Minibinder design against ribose 5-phosphate isomerase

Target sequence: MTISIGNDHAGPEYKNAIVDYLESNGHIVINHGTDTFESVDYPDFGHPVAYDVESKKADLGIVICGSGNGIAMTVNKHQDIRAALCWTKEIAELARQHNDANIISIPARYTSIPQAVAMVETFLETPFEGGRHANRVKKIACK

Starting binder sequence: DEEERLSPEELRRVRERFARYKGMFYRLGERKLAEGASREEVGEFFRRQARTFVRNLRYNGFSEAAISFFARELRRFYREFLQ

The two are predicted to dock like this:
Amino acid sequence: MTISIGNDHAGPEYKNAIVDYLESNGHIVINHGTDTFESVDYPDFGHPVAYDVESKKADLGIVICGSGNGIAMTVNKHQDIRAALCWTKEIAELARQHNDANIISIPARYTSIPQAVAMVETFLETPFEGGRHANRVKKIACK
Amino acid sequence: DEEERLSPEELRRVRERFARYKGMFYRLGERKLAEGASREEVGEFFRRQARTFVRNLRYNGFSEAAISFFARELRRFYREFLQ
């Protein structure tokens, strides 16, 4: 798969570990994240991920900030984006399985790097269940 | 000892789950050493990651006994890694 990733200054170590995991498993990564710990504005690193996913340049997206909230809110402003804030493997599974989330938001201050990688693995490997969930998902956007 | 407060079945499940995370911690430590980090820097990294890891487990509804087991096993792991 092609995966787009973005992060603010809370996330460089998380992004690097996730990119290493993704590339080791044969995925192509479009990296929009900052590489420094210097304070930055999270919307600048979220919007490019949302654009990649909406345009189908990327199959799925990953966004990272301290709590995961601000960057999730940013990408959720995009009509075709369904970003899920996930802090456990089970939540990441359900985000895909039931909600067809196309972006996972990772709260770097509340998830260790190994737990974040495990959530990403689950997010990528879990198919959307479809069925009754498809009708509900169609109602998410304000169209 | 937190192990004594877990049933045999609970202990088995907790050990299995920890084994997956242990492998990931190992690879992170190896990468940091390969990138030139000192053993002291890797130790600080592990301590920071361990605090976040344990805090996250509470969101998953693990018992205090299970959380204590994870914390102890993780401390044992990184002490051994840094020998």
């Amino acid at each position: 798969m092609t995966i787009s990733i973005g992060n603010d200054h809370a996330g460089p170590e998380y992004k690097n570990a996730i990119v290493d995991y993704l590339e080791s498993n044969g995925h192509i990564v479009i990296n929009h994240g900052t590489d420094t710990f210097e304070s930055v504005d999270y919307p600048d690193f979220g919007h490019p991920v949302a654009y990649d996913v909406e345009s189908k340049k990327a199959d799925l997206g990953i966004v990272i900030c301290g709590s995961g909230n601000g960057i999730a809110m940013t990408v959720n402003k995009h009509q075709d984006i369904r970003a899920a804030l996930c802090w456990t493997k089970e939540i990441a599974e359900l985000a895909r399985q039931h909600n067809d989330a196309n972006i996972i938001s990772i709260p770097a201050r509340y998830t260790s790097i190994p737990q974040a990688v495990a959530m990403v693995e689950t997010f990528l490997e879990t198919p959307f269940e479809g069925g009754r969930h498809a009708n509900r998902v169609k109602k998410i956007a304000c169209k | 000892d937190e192990e004594e407060r877990l049933s045999p079945e609970e202990l088995r499940r907790v050990r299995e789950r920890f084994a997956r995370y242990k492998g990931m911690f190992y690879r992170l430590g190896e990468r940091k050493l390969a990138e030139g980090a000192s053993r002291e820097e890797v130790g600080e990294f592990f301590r920071r990651q361990a605090r976040t890891f344990v805090r996250n487990l509470r969101y998953n509804g693990f018992s205090e006994a299970a959380i204590s087991f994870f914390a102890r096993e993780l401390r044992r792991f990184y002490r051994e890694f840094l020998q």

All structures and outcomes here were predicted by computer, and none was tested experimentally.

Variant 1. F45N/L57K came out far behind the starting sequence in the prediction. In the binder's second helix, Phe45 had rested against the target's Glu13 and Ile113, while Leu57 only grazed target Gln115. The variant could not be placed reliably on the target. Both mutations replaced hydrophobic side chains with polar ones, so either could have disrupted packing.

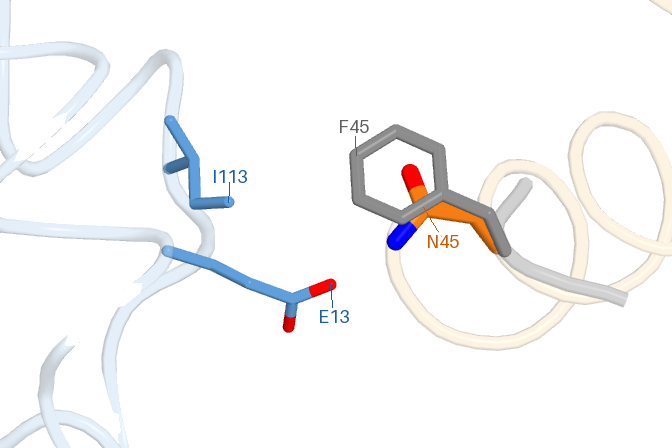
F45N overlaid on the parent's pose near target Glu13 and Ile113, with the old side chain gray, the new one orange and target residues blue. Only one of the repeated predictions is pictured each time, with dashes for its possible hydrogen bonds; the text counts only contacts that most of the models share.

Variant 2. With L28P/R48Q, the modelled interaction got much weaker. Leu28, in the binder's first helix, had covered target Ile113 and Pro114, and binder Arg48 had made only marginal contact with target Glu13. No dependable binding arrangement emerged. Proline interrupts a helix's backbone hydrogen bonding and was the obvious suspect, although it was not tested alone.

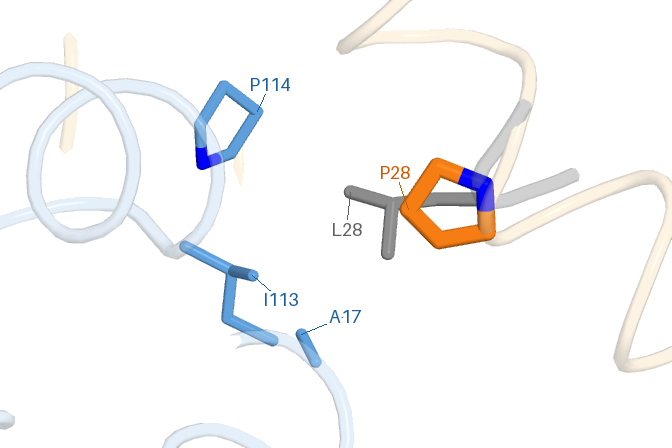
L28P overlaid on the parent's pose, with target Ala17, Ile113 and Pro114.

Variant 3. R55M/L57Y left the prediction essentially level, and neither mutation was kept. Binder Met55 still lay against target Tyr110 but lacked the arginine's hydrogen bond to the backbone of target Arg109. Binder Tyr57 made fuller contact with target Gln115, while binder Asn56 lost its hydrogen bond to that residue. The gains and losses may have cancelled.

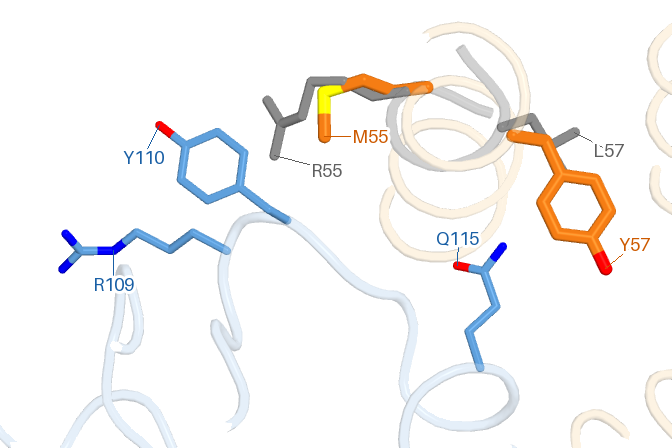
R55M/L57Y with target Arg109, Tyr110 and Gln115.

Variant 4. E35R/N56E came out ahead in the prediction and became the parent sequence. Binder position 35 had no consistent target contact as either residue. In the second helix, Asn56 had hydrogen-bonded to the backbones of target Trp87 and Tyr110 and to target Thr111 and Gln115. Glu56 bonded instead to the side chain and backbone of target Ser112, still lying against Gln115, and binder Arg17 gained a hydrogen bond to Gln115. A carboxylate accepts hydrogen bonds well from a hydroxyl and a backbone NH, making N56E the likelier contributor, though it was not isolated.

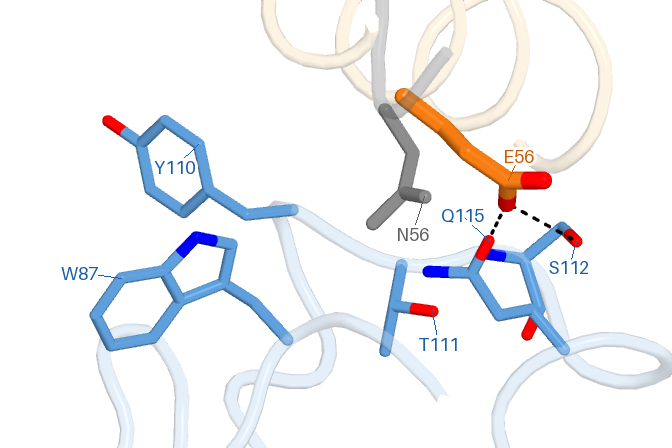
N56E with target Trp87, Tyr110, Thr111, Ser112 and Gln115.

Variant 5. M24L/F53I strengthened the modelled interaction, and both mutations were carried forward. In the binder's first helix, Leu24 kept the methionine's contacts with target Pro114 and Val117 and also reached Ile113. Binder Ile53 sat against target Ser112, as the phenylalanine had. Branched, less flexible leucine may have fitted the hydrophobic patch better, but the gain belonged to the pair.

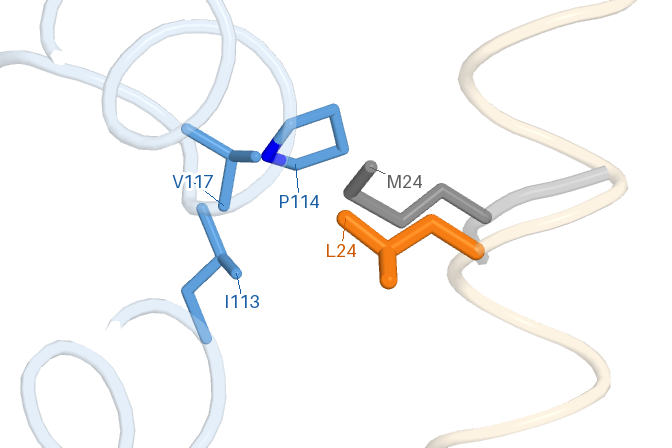
M24L with target Ile113, Pro114 and Val117.

Variant 6. L28A fell far behind the parent sequence in the prediction. Binder Leu28 had touched target Ala17 and Ile113, whereas alanine made no lasting contact. Binder Leu24 also lost Ile113, and a new salt bridge from binder Arg27 to target Asp20 did not compensate. The leucine's bulk seemed necessary to seat the first helix on this nonpolar surface.

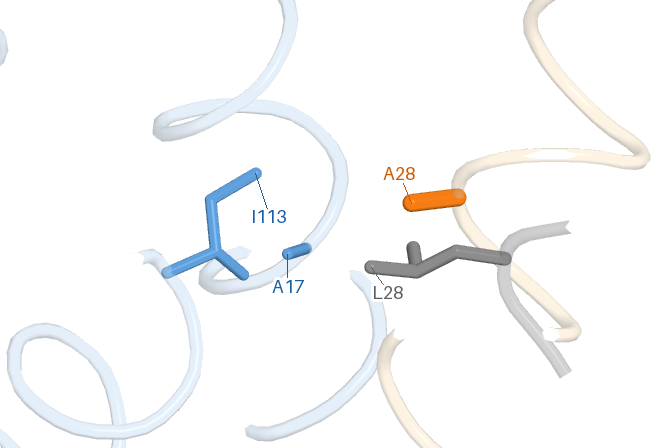
L28A with target Ala17 and Ile113.

Variant 7. The modelled interaction got weaker with R55D/Y59F. Binder Arg55 had engaged the backbone of target Arg109 and the side chain of Tyr110. By this stage, binder Tyr59 lay against target Trp87, Thr88 and Tyr110, hydrogen-bonding to the Trp87 and Tyr110 backbones and to Thr111 and Gln115. Neither replacement held a stable contact. Since position 55 had tolerated methionine in variant 3, loss of the tyrosine hydroxyl was a plausible cause, though the short, acidic aspartate may also have hurt.

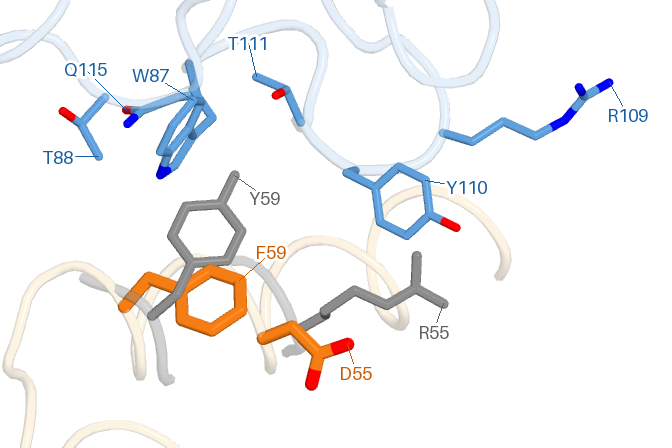
R55D/Y59F with target Trp87, Thr88, Arg109, Tyr110, Thr111 and Gln115.

Variant 8. F25M/E56Q came out well behind in the prediction, by a large margin. Binder Phe25 had rested on target Pro114, and binder Glu56 had hydrogen-bonded to target Ser112. The variant's placement was too uncertain to read contacts from. Both the flat ring against proline and the charged acceptor beside serine were gone, and their effects could not be separated.

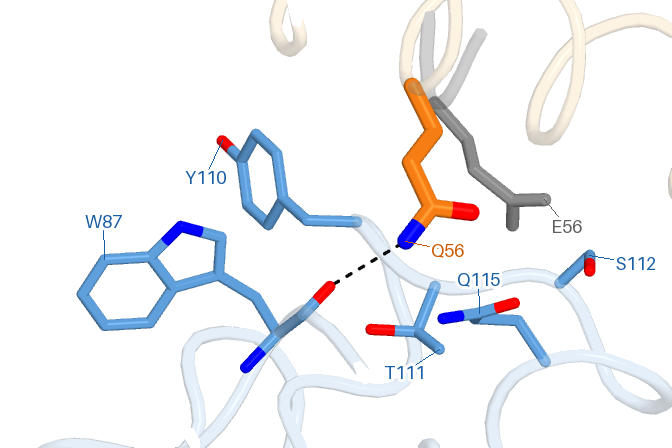
E56Q with target Trp87, Tyr110, Thr111, Ser112 and Gln115.

Variant 9. I53E made the modelled interaction much weaker. Binder Ile53 had lain against target Ser112, and with glutamate the complex had no reliable geometry. As phenylalanine and isoleucine had both been accommodated, the position probably needed a nonpolar side chain. A carboxylate there may have been costly to bury, particularly one helical turn from binder Glu56.

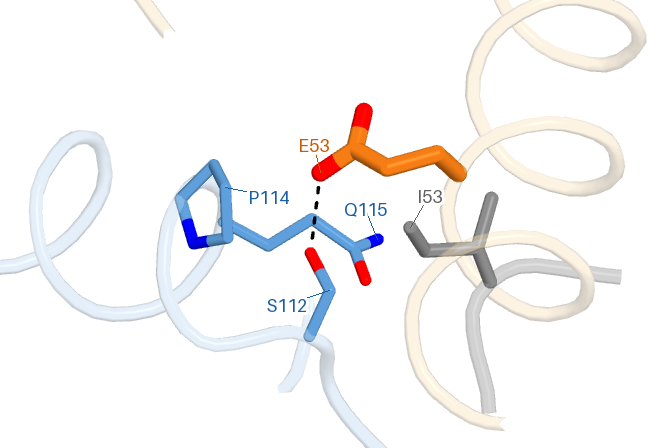
I53E with target Ser112, Pro114 and Gln115.

Variant 10. L24F made no real difference to the prediction, and the parent sequence kept its leucine. Binder Phe24 covered the same target residues, Ile113, Pro114 and Val117. Elsewhere, binder Tyr21 gained a hydrogen bond to target Gln115, and binder Tyr59 lost its bonds to the target's Trp87 and Tyr110 backbones. The patch apparently had room for a ring without rewarding it.

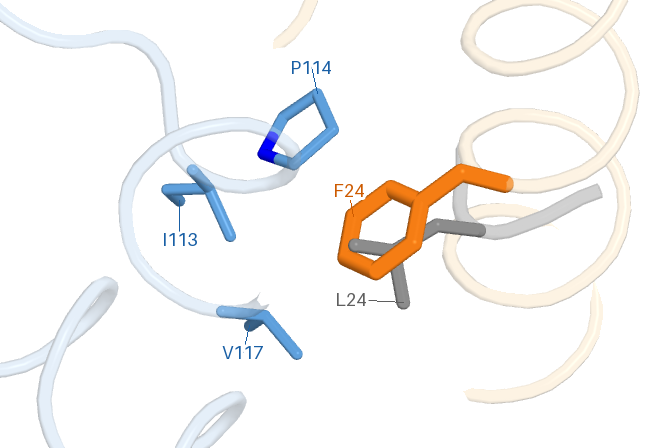
L24F with target Ile113, Pro114 and Val117.

Variant 11. K32N put the design far behind in the prediction. Lys32, in the binder's first helix, had formed a salt bridge with target Glu13, and the variant found no convincing position on the target. Asparagine is shorter, uncharged and less favorable in a helix. This single mutation suggested that the salt bridge was important, although a less stable helix could have contributed.

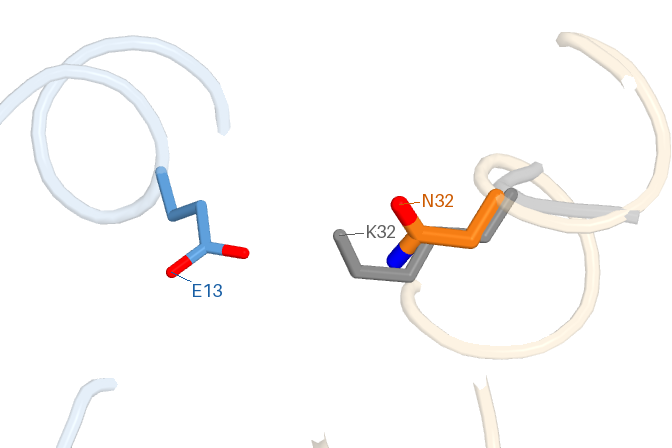
K32N overlaid on the parent's pose, with target Glu13.

Variant 12. For F45Y/I53Y, the modelled interaction was much weaker. Binder Phe45 had contacted target Glu13 and Ile113, and binder Ile53 had contacted target Ser112, but the variant yielded no trustworthy complex. Both positions had accommodated phenylalanine, so ring size alone was an unlikely explanation. A hydroxyl at either site may have lacked room or a bonding partner.

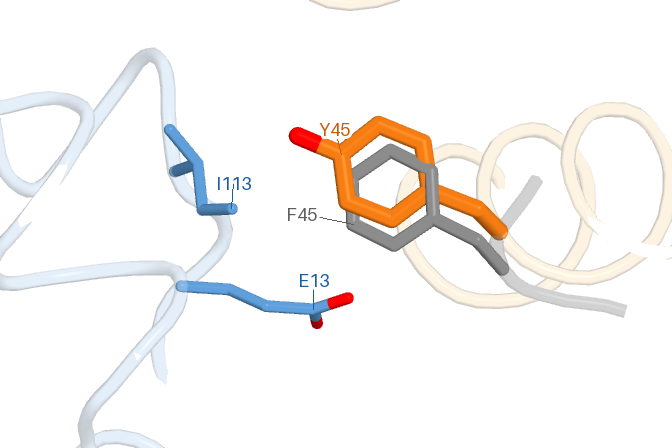
F45Y with target Glu13 and Ile113.

Variant 13. Y21L/R48F trailed the parent sequence by a wide margin in the prediction. Binder Leu21 retained the tyrosine's contact with target Pro114. Binder Arg48, which by now formed a salt bridge with target Glu13, gave way to a phenylalanine lying against target Arg109. Hydrogen bonds from binder Arg17 to target Gln115 and from binder Arg55 to the Arg109 backbone also disappeared. Losing another positive charge near Glu13 was a reasonable explanation, but Y21L could not be excluded.

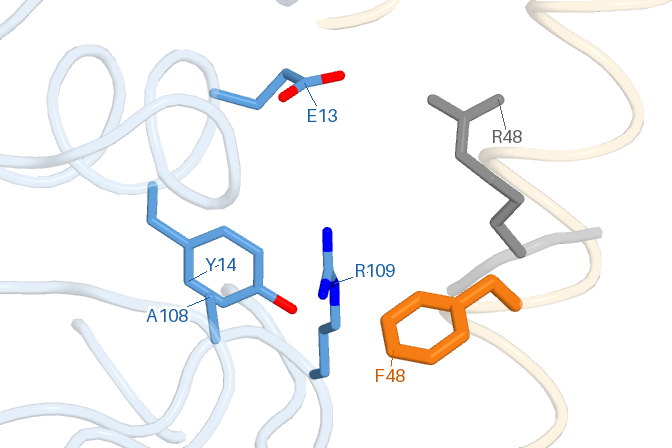
R48F with target Glu13, Tyr14, Ala108 and Arg109.

Variant 14. T52I came out ahead in the prediction and joined the parent sequence. In the binder's second helix, Thr52 had lain along the target loop at Tyr110, Thr111 and Ser112. Ile52 kept those contacts and extended to target Arg109. Isoleucine branches like threonine but is larger and wholly nonpolar, so it probably filled the space against the loop more completely, with no threonine hydrogen bond to the target to give up.

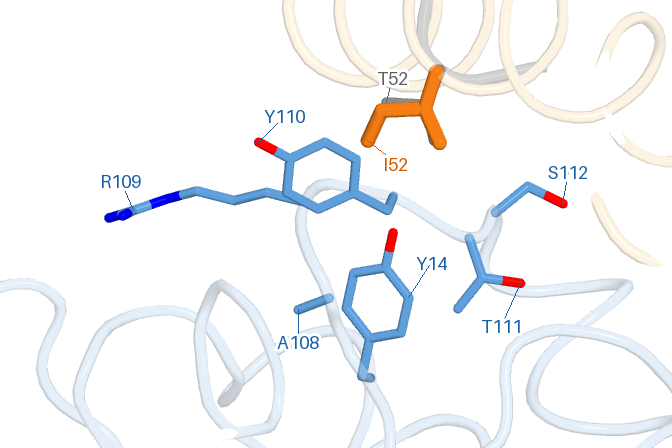
T52I with target Tyr14, Ala108, Arg109, Tyr110, Thr111 and Ser112.

Variant 15. L24F/Q49E weakened the modelled interaction. Binder Phe24 added a contact with target Ala17. Like the glutamine before it, binder Glu49 hydrogen-bonded to target Tyr14 and the Ile113 backbone and lay against Ile113, though binder Tyr59 lost its bond to target Gln115. These small shifts did not clearly explain the result. Because L24F had been neutral on an earlier parent, suspicion fell on the new charge at position 49.

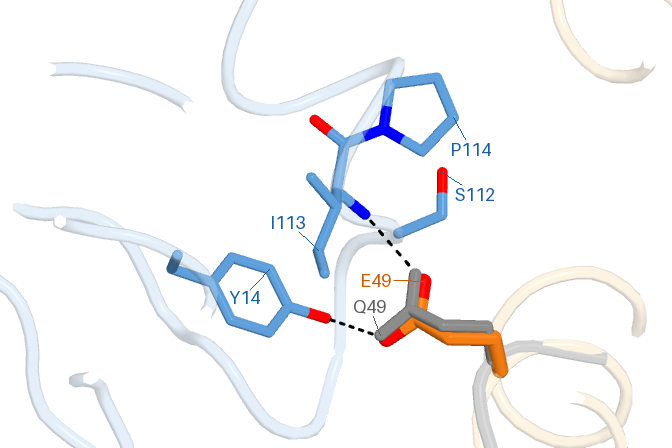
Q49E with target Tyr14, Ser112, Ile113 and Pro114.

Variant 16. L28A/S68R finished far behind in the prediction. Position 68, in the binder's third helix, had no regular target contact before or after. Binder Ala28 gave up the leucine's contact with target Ile113, as did neighboring Leu24, and binder Ile52 lost target Tyr110. The pattern echoed variant 6, so the truncated leucine was probably enough to account for it.

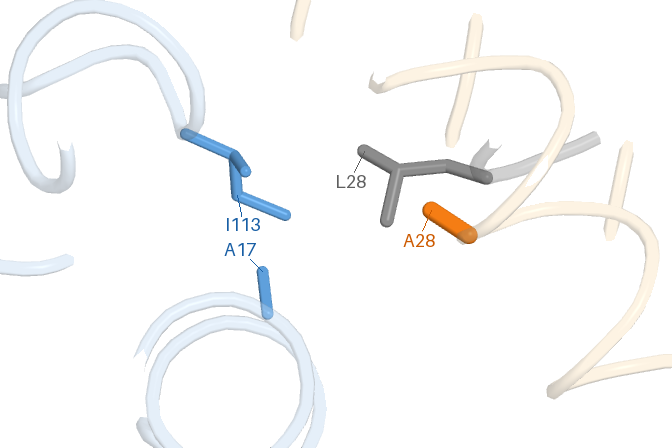
L28A with target Ala17 and Ile113.

Variant 17. With L28A/Q49E, the modelled interaction got weaker. Binder Ala28 only brushed target Glu13, and both it and binder Leu24 lost target Ile113. Binder Glu49 retained the hydrogen bonds to target Tyr14 and the Ile113 backbone and added contact with Ser112. The setback was smaller than in the other L28A variants. Added contacts from binder Lys32 to target Glu13 and binder Glu56 to target Ser112 may have cushioned it.

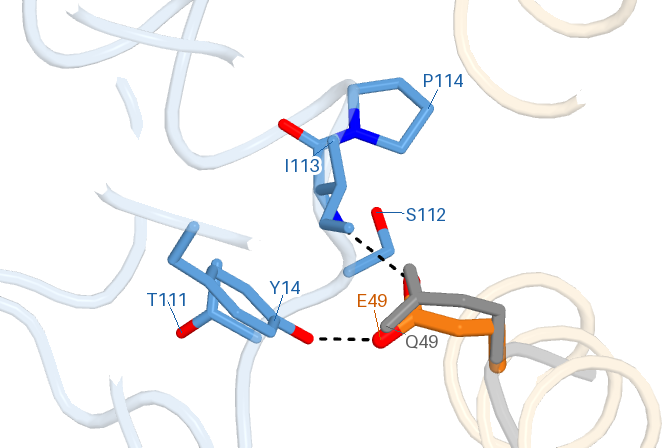
Q49E with target Tyr14, Thr111, Ser112, Ile113 and Pro114.

Variant 18. Y59R came out behind in the prediction. Binder Arg59 kept the contact with target Tyr110 and the hydrogen bond to its backbone, but lost the tyrosine's interactions with target Trp87, Thr88 and Gln115. Binder Ile52 and Arg55 also lost contacts with the target loop. Together with variant 7, this suggested that the site favored a rigid ring bearing a hydroxyl, a combination neither arginine nor phenylalanine offers.

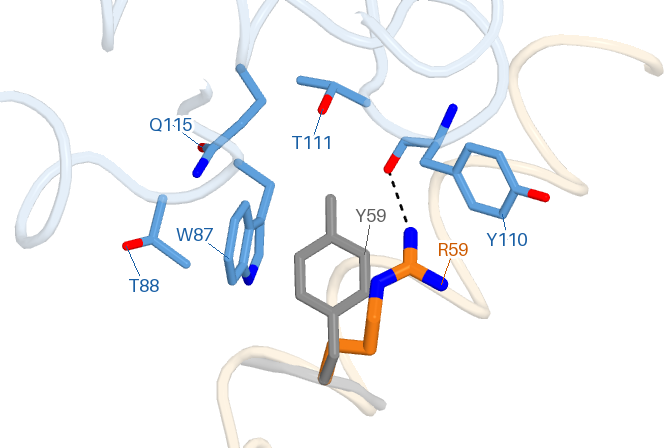
Y59R with target Trp87, Thr88, Tyr110, Thr111 and Gln115.

The best design was variant 14, carrying M24L/E35R/T52I/F53I/N56E. It came out far ahead of the starting sequence in the prediction, with a confidently modelled interface.

Final binder sequence: DEEERLSPEELRRVRERFARYKGLFYRLGERKLARGASREEVGEFFRRQARIIVRELRYNGFSEAAISFFARELRRFYREFLQ

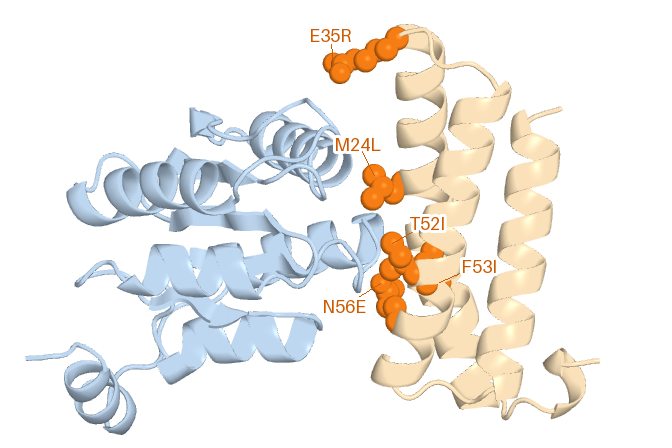
The final complex, with the target pale blue, the binder pale orange and side chains that differ from the start as orange spheres.

The predictions favored hydrophobic cover over the target's Ile113, Pro114 and Val117, supplied by binder Tyr21, Leu24, Phe25, Leu28 and Phe45. Position 24 accepted leucine or phenylalanine, whereas position 28 appeared to need leucine's bulk. Beside that patch, they favored long, positive side chains: binder Lys32 and Arg48 for target Glu13, and Arg31, which was never varied, for target Asp20.

Along the target's loop from Arg109 to Ser112, the preferred binder residues were nonpolar isoleucines at 52 and 53, with glutamate at 56 hydrogen-bonding to Ser112. Neutral Gln49 bonded to target Tyr14 and the Ile113 backbone, and Tyr59 linked target Trp87, Tyr110 and Gln115, with binder Arg17 and Asn60 also bonding to Gln115.

Single mutations gave the clearest warnings: the predictions disfavored alanine at binder position 28, asparagine at 32, glutamate at 53 and arginine at 59. Paired mutations argued more tentatively against proline at 28, polar groups at 45, a charge at 49, and removing the charge at 48 or 56.